# An antibody Fv against a DUF4911 protein

The target is a bacterial DUF4911 domain-containing protein. Its site combines an acidic helix with neighboring strands and loops that carry arginines and nonpolar side chains.

Target: MPVPLPTIDDDALVWRRIRVPERDVGFVRGVLEASEGLACMFAEKGGDLMLVSPSSQEQRLDEVIDDLRVELGAIVTERGANGGRKREPSSDGHA

Starting Fv: VH: QVQLVQSGAEVKKPGASVKVSCKASGYTYTHYLNSWVRQAPGQGLEWMGVIAQSRRTKYAQKLQGRVTMTTDTSTSTAYMELRSLRSDDTAVYYCARSEYYAMEVWGQGTTVTVSS VL: DIQMTQSPSSLSASVGDRVTITCRASEDIDLDLSWYQQKPGKAPKLLIYAATKLFTGVPSRFSGSGSGTDFTLTISSLQPEDFATYYCQQSYGEITFGQGTKLEIK

Here is the predicted structure of the unmutated complex.
């Protein structure tokens, strides 16, 4: 089930949808787990992955994705950011 | 507009090496792959390999050991070197870059002729 | 390696014709297929990615379909500038191209 990014009022996230061979999903999970704070991974059928990261980690995320593209033949199928800049005062409590 | 401009045509003898350059201009992208694809006369496209900005590489299995791909980020230039040339390495060599889902931008091609 | 077999190898057609070119993968590649157009003396140009998605700036007469092992590129009404060689490419495994389909004027 894909992450419903627009359902939360967190404008500091970026996301990438990537496709990898299904046999490699565990490897991608391991890379992200070893990369503390980089991204959350949400898997769908057939190696379709959604990676969600704080916007502050965007460059680091894209560097890891590029390495996955080289190593696994990963394909980036979508990319985006959820709002980016806050619309509210910082007192709304999100990080 | 992004352009990839490759070095000029080369004529080589069997056993030599060739190094083709691929310079990006107008480029503002920070996350891309550099791929190399060749095409022998009258033949189809053959993928040779890829290099990321991290310098991580993957080469086509049949070329492993004969090909080296590098980048020079200070000049926005990628290089492909093919060693121990044979006559069946005669081809047009293309560089291509992808930001996201395919090879979106291609260089003009570099003709390499290997003849005795 | 995943082999990509295009059919036909060459094809003659007239302006205005509907043209289909097929590409078959030797194993299931999901949607990881792209189509390229190449004119003589020129670099390839991307037409279709992810099997069905039209690349920016490509005319809407081009469309892609299929998943798994069987894929089709369709040109709904052939134009003079469409006479070229067409290649499919998979990226599920080590990148490989089909052998090409040469589309010639009849």
């Amino acid at each position: 089930m894909p992450v419903p990014l627009p359902t939360i009022d967190d404008d500091a996230l970026v996301w990438r949808r990537i496709r990898v061979p299904e046999r490699d999903v565990g490897f991608v999970r391991g890379v992200l787990e070893a990369s503390e704070g980089l991204a959350c991974m949400f898997a769908e059928k057939g190696g379709d992955l959604m990676l969600v990261s704080p916007s502050s980690q965007e460059q680091r995320l894209d560097e890891v994705i590029d390495d996955l593209r080289v190593e696994l033949g990963a394909i980036v199928t979508e990319r985006g950011a959820n709002g980016g800049r806050k619309r509210e005062p910082s007192s709304d409590g999100h990080a | 507009q992004v352009q990839l401009v490759q070095s000029g045509a080369e004529v080589k003898k069997p056993g030599a090496s060739v190094k083709v350059s691929c310079k990006a201009s107008g480029y503002t992208y920070t996350h891309y792959l550099n791929s190399w694809v060749r095409q022998a006369p009258g033949q189809g496209l053959e993928w040779m390999g890829v290099i990321a900005q991290s310098r991580r590489t993957k080469y086509a299995q049949k070329l492993q050991g004969r090909v080296t791909m590098t980048t020079d980020t200070s000049t926005s230039t990628a290089y492909m070197e093919l060693r121990s040339l044979r006559s069946d390495d005669t081809a047009v060599y293309y560089c291509a870059r992808s930001e996201y889902y395919a090879m979106e931008v291609w260089g003009q091609g570099t003709t390499v002729t290997v003849s005795s | 390696d995943i082999q990509m077999t295009q059919s036909p190898s060459s094809l003659s057609a007239s302006v205005g014709d509907r043209v289909t070119i097929t590409c078959r993968a030797s194993e299931d590649i999901d949607l990881d297929l792209s189509w390229y157009q190449q004119k003589p003396g020129k670099a390839p140009k991307l037409l279709i990615y992810a099997a069905t998605k039209l690349f920016t700036g490509v005319p809407s007469r081009f469309s892609g379909s299929g998943s798994g092992t069987d894929f089709t590129l369709t040109i709904s009404s052939l134009q003079p500038e469409d006479f070229a060689t067409y290649y499919c490419q998979q990226s599920y495994g080590e990148i490989t191209f089909g052998q090409g389909t040469k589309l010639e004027i009849k």

Structures and outcomes alike are computed here, and nothing is measured. Binder residues are marked HC (heavy chain) or LC (light chain), and unmarked residues belong to the target. Numbering is sequential along each chain. Each candidate is built from, and compared with, the working design, the best so far.

## The helix and its surroundings

LC S91 only grazes G73 and I75. What does LC S91Y do?

Prediction: It is expected to reduce affinity, and yields no reliable pose. Tyrosine may be too large for this space.

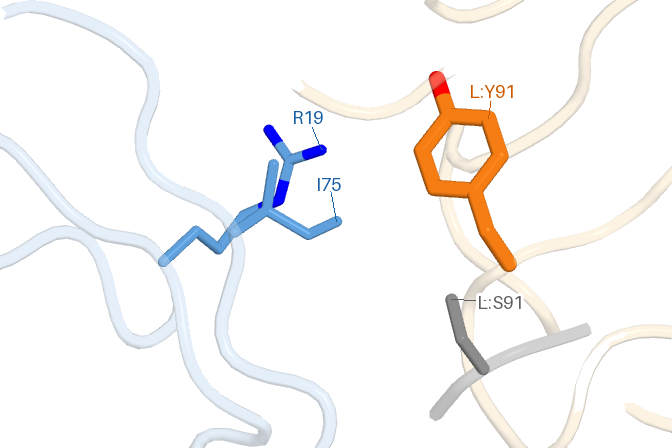
LC S91Y near R19 and I75, with the old side chain gray, the new one orange and target residues blue. Each close-up shows one of several predicted models, with close polar atoms joined by dashes; the text counts only contacts that most of the models share.

HC K58 rests on V70 and hydrogen-bonds to the E71 backbone, while LC Y92 lies against P21. How does HC K58P/LC Y92H fare?

Prediction: The pair comes out behind, its placement uncertain. Proline cannot supply lysine's hydrogen bond and histidine offers less nonpolar surface, so either could be responsible.

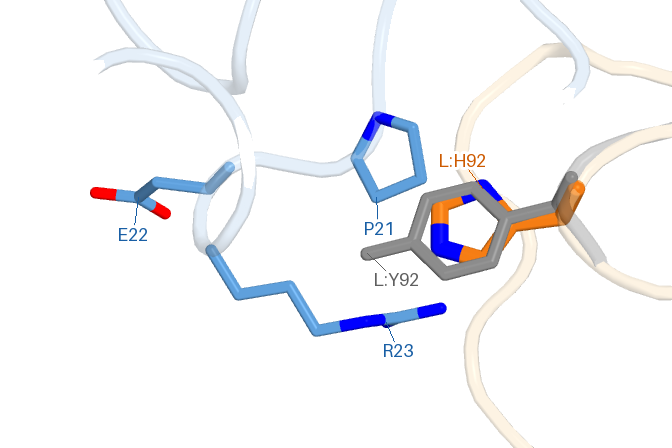
LC Y92H laid onto the earlier pose, near P21, E22 and R23.

HC L33 nestles against D66, R69 and V70, and LC S91 skims G73 and I75. What follows from HC L33Y/LC S91M?

Prediction: This is computed to be unfavorable. Both side chains grow, suggesting crowding, but no dependable structure confirms it.

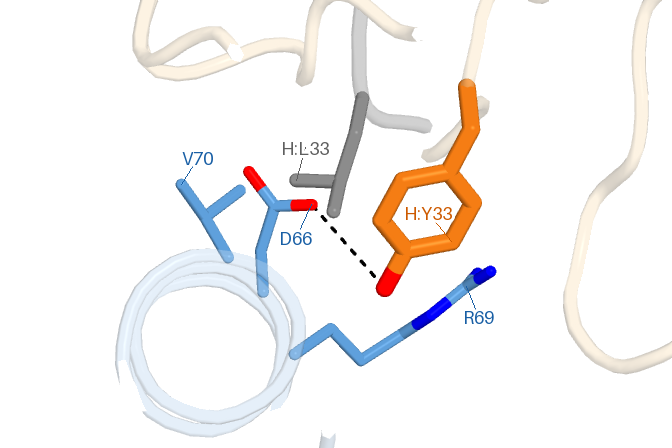
HC L33Y beside D66, R69 and V70.

The HC Y32 backbone hydrogen-bonds to D66, and HC T57 brushes V70. What about HC Y32R/T57I?

Prediction: Affinity is expected to fall. Arginine seems suited to an acidic helix, but with the pose unresolved, contacts cannot explain the result.

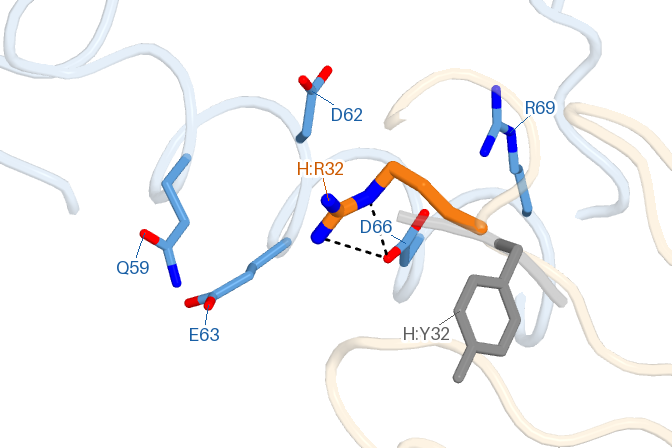
HC Y32R with Q59, D62, E63, D66 and R69.

HC L33 meets D66, R69 and V70, while HC Y100 leans on V76 and R79. Where does HC L33F/Y100V land?

Prediction: It lands behind, without a trustworthy pose. Both candidates with a ring at HC 33 lose, hinting that leucine fits better, though neither isolates that substitution.

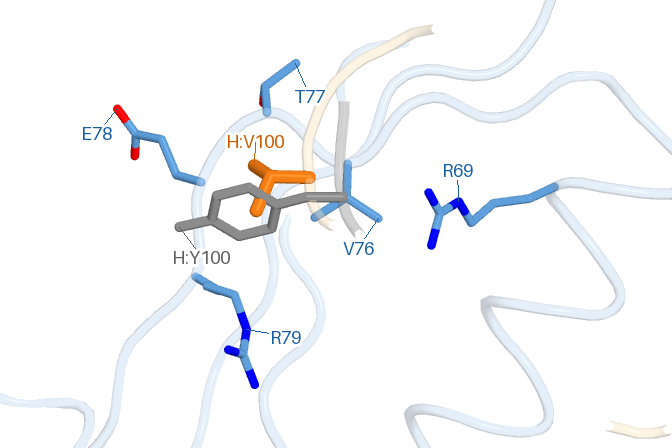
HC Y100V with R69, V76, T77, E78 and R79.

HC Y32 bonds to D66 through its backbone, and HC Y100 contacts V76 and R79. How does HC Y32E/Y100E compare?

Prediction: The glutamates are computed to be unfavorable, and no clear binding mode emerges. Added negative charge may repel the acidic helix.

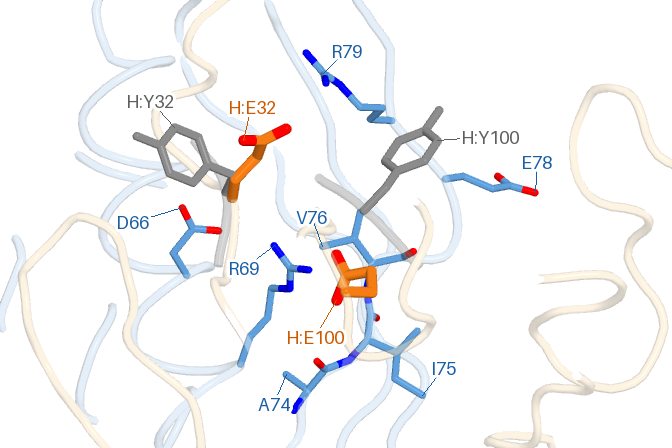
HC Y32E/Y100E laid onto the earlier pose, near D66, R69, V76 and R79.

## The CDR1 loops and CDR-H3

LC D30 and LC D32 form salt bridges with R19, and the latter also touches I75. What is the effect of LC D30E/D32W?

Prediction: The pair is expected to enhance affinity and enters the working design. The pose shifts, and LC W32 covers R19, V20, P21 and I75. LC E30 meets P21 and E22, bonding to the E22 backbone despite their like charges, while LC Y92 gains packing and a backbone hydrogen bond with R23. Burying nonpolar surface under tryptophan plausibly outweighs the lost salt bridges, though neither substitution is tested alone.

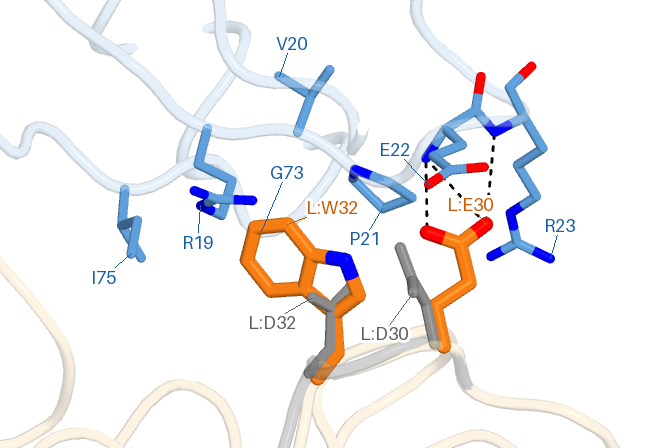
LC D30E/D32W near R19, V20, P21, E22 and I75, with the old binder laid onto the new pose.

HC H31 now touches D62 and hydrogen-bonds to D66. What does HC H31T bring?

Prediction: It comes out behind. Threonine keeps the D62 contact but bonds to R79 instead of D66, and LC E30 loses touch with P21. The new bond apparently fails to repay those losses.

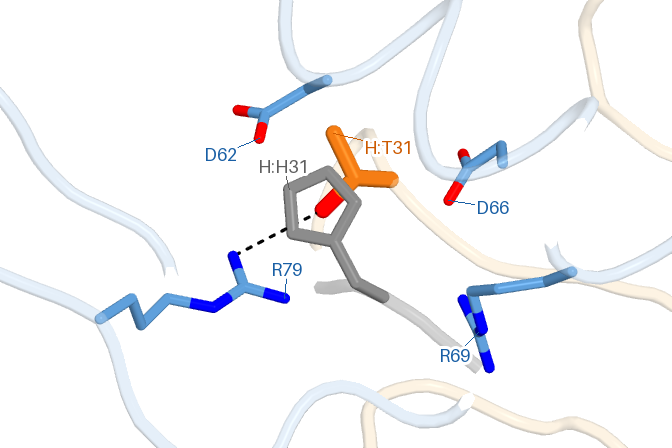
HC H31T among D62, D66, R69 and R79.

HC Y100 rests on R79 and pairs backbone to backbone with V76. How does HC Y100G turn out?

Prediction: Glycine is computed to be favorable and is kept. It merely grazes A74, but the pose shifts, and HC Y101 gains contact with G73 and a hydrogen bond to the V70 backbone. HC V50 leaves V70, and HC S98 loses its backbone bond to R69. A smaller, more flexible residue probably lets the neighboring tyrosine settle in.

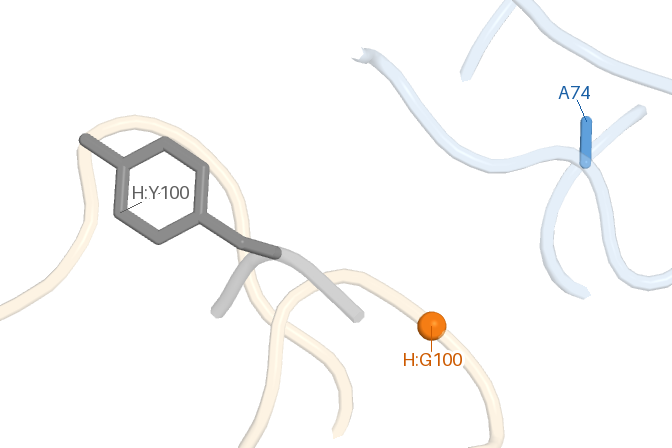
HC Y100G near A74, with the old binder laid onto the new pose.

## CDR-L3 and the heavy-chain contacts

LC Y92 lies against P21 and R23, with a backbone hydrogen bond to R23. What happens with LC Y92N?

Prediction: Reduced affinity is expected. Asparagine retains the bond but loses the packing, suggesting that side-chain surface matters here.

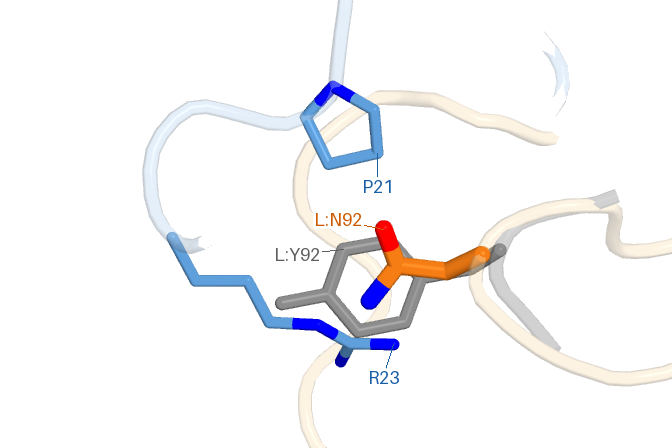
LC Y92N beside P21 and R23.

HC H31 touches D62, while HC R56 lies across V70 and forms salt bridges with D67 and E71. How does HC H31T/R56A fare?

Prediction: This candidate falls behind. HC T31 bonds to R69, but alanine scarcely reaches D67 and V70, and LC E30 loses a bond to the R23 backbone. Removing a positive charge from the acidic helix is the likeliest cost.

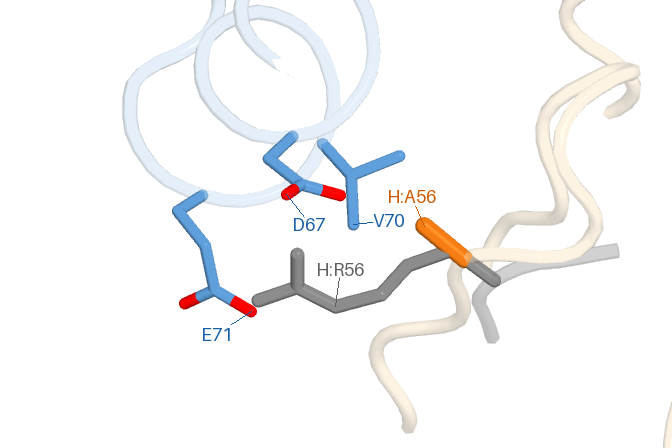
HC R56A facing D67, V70 and E71.

HC S54 makes only glancing contact with D66. What does HC S54T do?

Prediction: It is computed to be neutral, so serine stays. Threonine sits more fully against D66, apparently to little benefit.

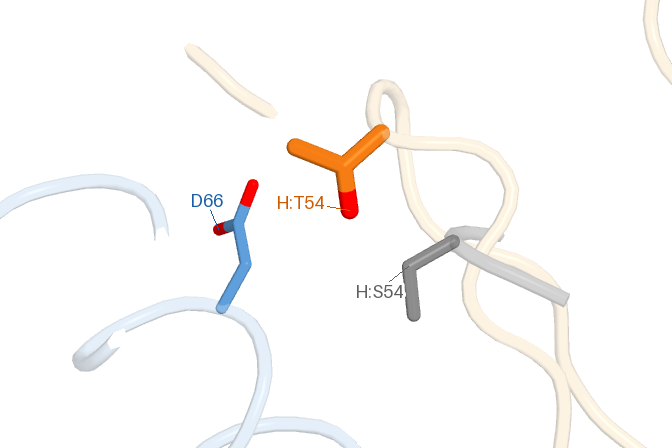
HC S54T beside D66.

LC Y92 still covers P21 and R23 and bonds to R23 through its backbone. What about LC Y92L?

Prediction: The two come out level, and tyrosine stays. Leucine keeps the packing without the bond; LC E27 gains a salt bridge to R23, and HC R56 loses packing against D67. Set beside asparagine, this suggests that nonpolar bulk matters more than the backbone bond.

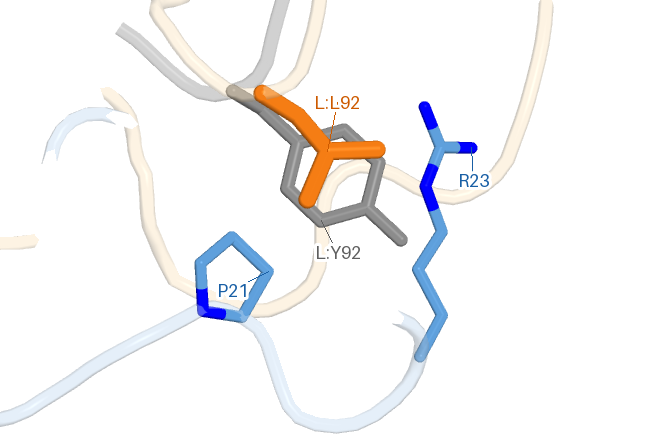
LC Y92L beside P21 and R23.

The HC E99 backbone hydrogen-bonds to R69, and LC Y92 engages P21 and R23. Where does HC E99P/LC Y92S land?

Prediction: It comes out far behind, with no credible pose. Proline may distort CDR-H3, while serine probably forfeits packing as asparagine does. Their shares cannot be separated.

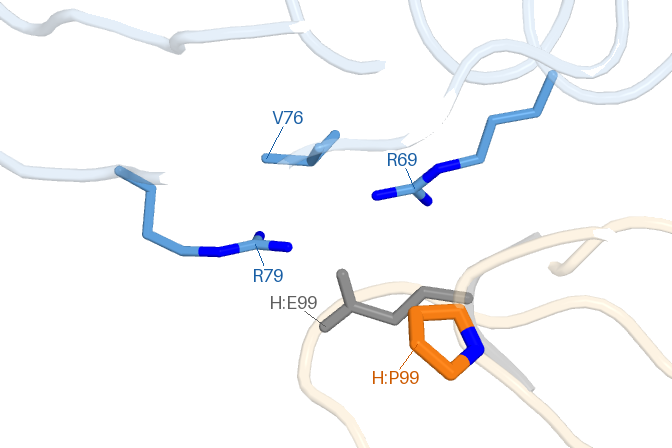
HC E99P laid onto the earlier pose, near R69, V76 and R79.

## The R19–R23 stretch and the helix

HC H31 touches D62, whereas LC L31 has no consistent target contact. What comes of HC H31T/LC L31D?

Prediction: Enhanced affinity is expected, and both substitutions carry forward. HC T31 hydrogen-bonds to R69, and LC D31 forms a salt bridge with R19. Restoring an acidic partner for R19 is the likelier benefit, since HC H31T alone loses, albeit in an earlier pose.

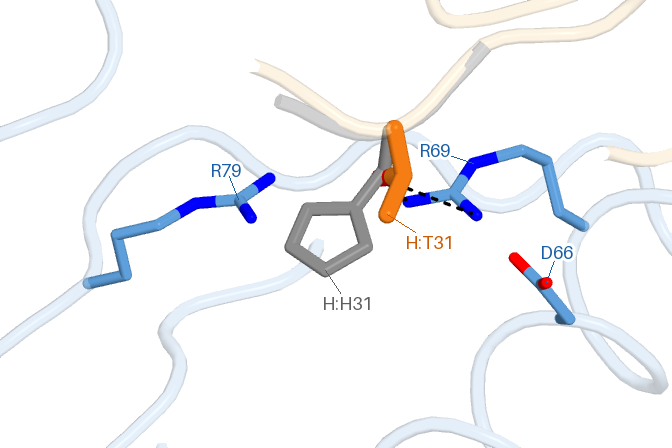
HC H31T near D66, R69 and R79, with the old binder laid onto the new pose.

LC E30 lies against P21 and like-charged E22, bonding to the E22 and R23 backbones; LC I95 makes no lasting target contact. How does LC E30Y/I95P compare?

Prediction: It comes out ahead and becomes the working design. LC Y30 rests on E22, while LC P95 has no regular target partner. HC K58 gains packing and a hydrogen bond at E71, and the HC T31 backbone bonds to R69. Backbone bonds from HC E99 to R69 and LC Y92 to R23 disappear, as does HC Y101 packing against V70. Relief of charge repulsion may help, but so may proline's stiffening of CDR-L3.

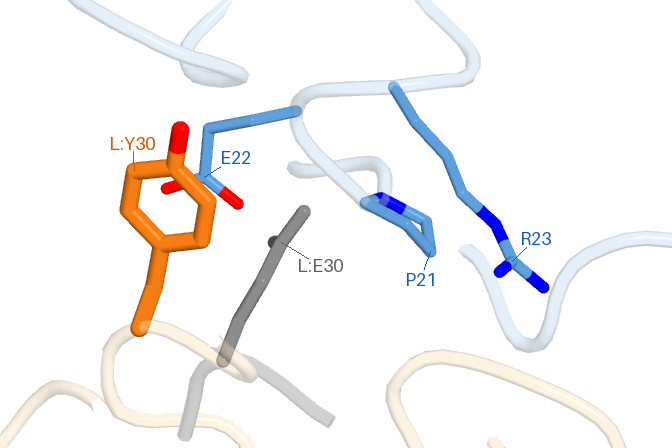
LC E30Y beside P21, E22 and R23.

HC Y101 contacts L72 and G73 and hydrogen-bonds to the V70, E71 and G73 backbones. LC W32 covers R19, V20, P21 and I75 and bonds to E22. What does HC Y101W/LC W32Y do?

Prediction: The exchange is computed to be strongly unfavorable and leaves the pose in doubt. Tryptophan lacks tyrosine's hydroxyl, and tyrosine covers less area than tryptophan; either loss could matter.

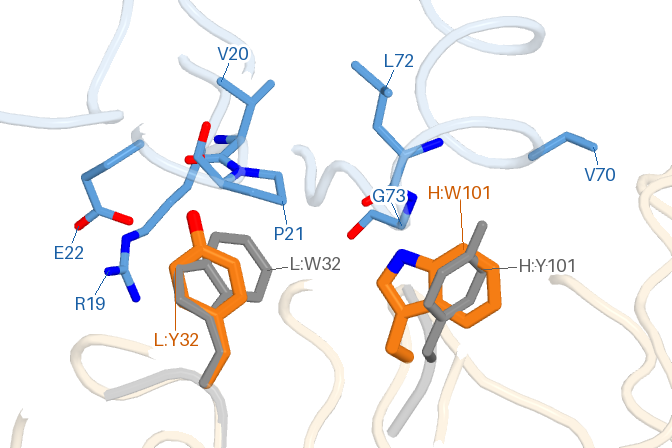
HC Y101W/LC W32Y laid onto the earlier pose, near R19, V20, P21, E22, V70, L72 and G73.

HC S54 now hydrogen-bonds to D66. How does HC S54T fare in this setting?

Prediction: Expected affinity is about unchanged, and serine remains. Threonine keeps the bond and adds packing against D66, but its methyl group seems to contribute little.

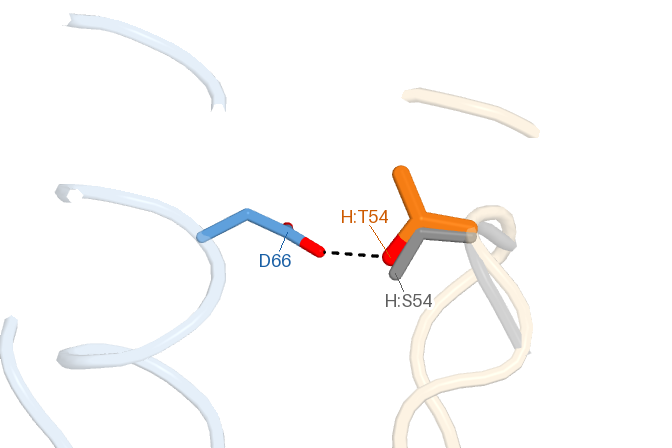
HC S54T with D66.

## The whole interface

The best design carries HC H31T/Y100G and LC D30Y/L31D/D32W/I95P. It comes out far ahead of the start in the prediction, with a confidently modelled interface.

Final Fv: VH: QVQLVQSGAEVKKPGASVKVSCKASGYTYTTYLNSWVRQAPGQGLEWMGVIAQSRRTKYAQKLQGRVTMTTDTSTSTAYMELRSLRSDDTAVYYCARSEGYAMEVWGQGTTVTVSS VL: DIQMTQSPSSLSASVGDRVTITCRASEDIYDWLSWYQQKPGKAPKLLIYAATKLFTGVPSRFSGSGSGTDFTLTISSLQPEDFATYYCQQSYGEPTFGQGTKLEIK

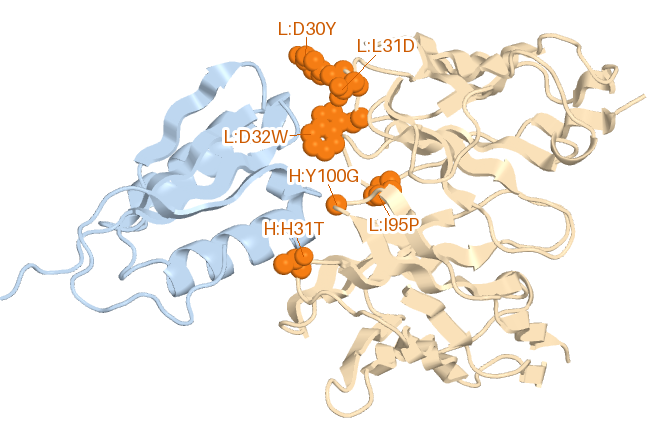
The final complex, with the target pale blue, the binder pale orange and side chains that differ from the start as orange spheres.

Along R19–R23, the predictions favor broad side chains flanked by acids. LC W32 spans the patch around P21 and I75, tyrosine or leucine at LC 92 covers P21 and R23, and uncharged LC Y30 meets E22. LC D31 and LC E27 pair with R19 and R23, respectively.

At the helix, they favor positive HC R56 beside D67, HC K58 at E71, and aliphatic HC L33 against R69 and V70. Small hydroxyl-bearing residues sit at HC 31, by R69, and HC 54, by D66. Glycine at HC 100 appears to let HC Y101 reach the backbone at the helix end.

The predictions argue against small polar residues at LC 92. On the less certain evidence of paired substitutions, they also disfavor rings at HC 33, proline at HC 58 or HC 99, charge at HC 32, losing HC R56, and exchanging the aromatics at HC 101 and LC 32. Added bulk at LC 91, tried only in the starting design, is computed to be unfavorable both alone and in a pair.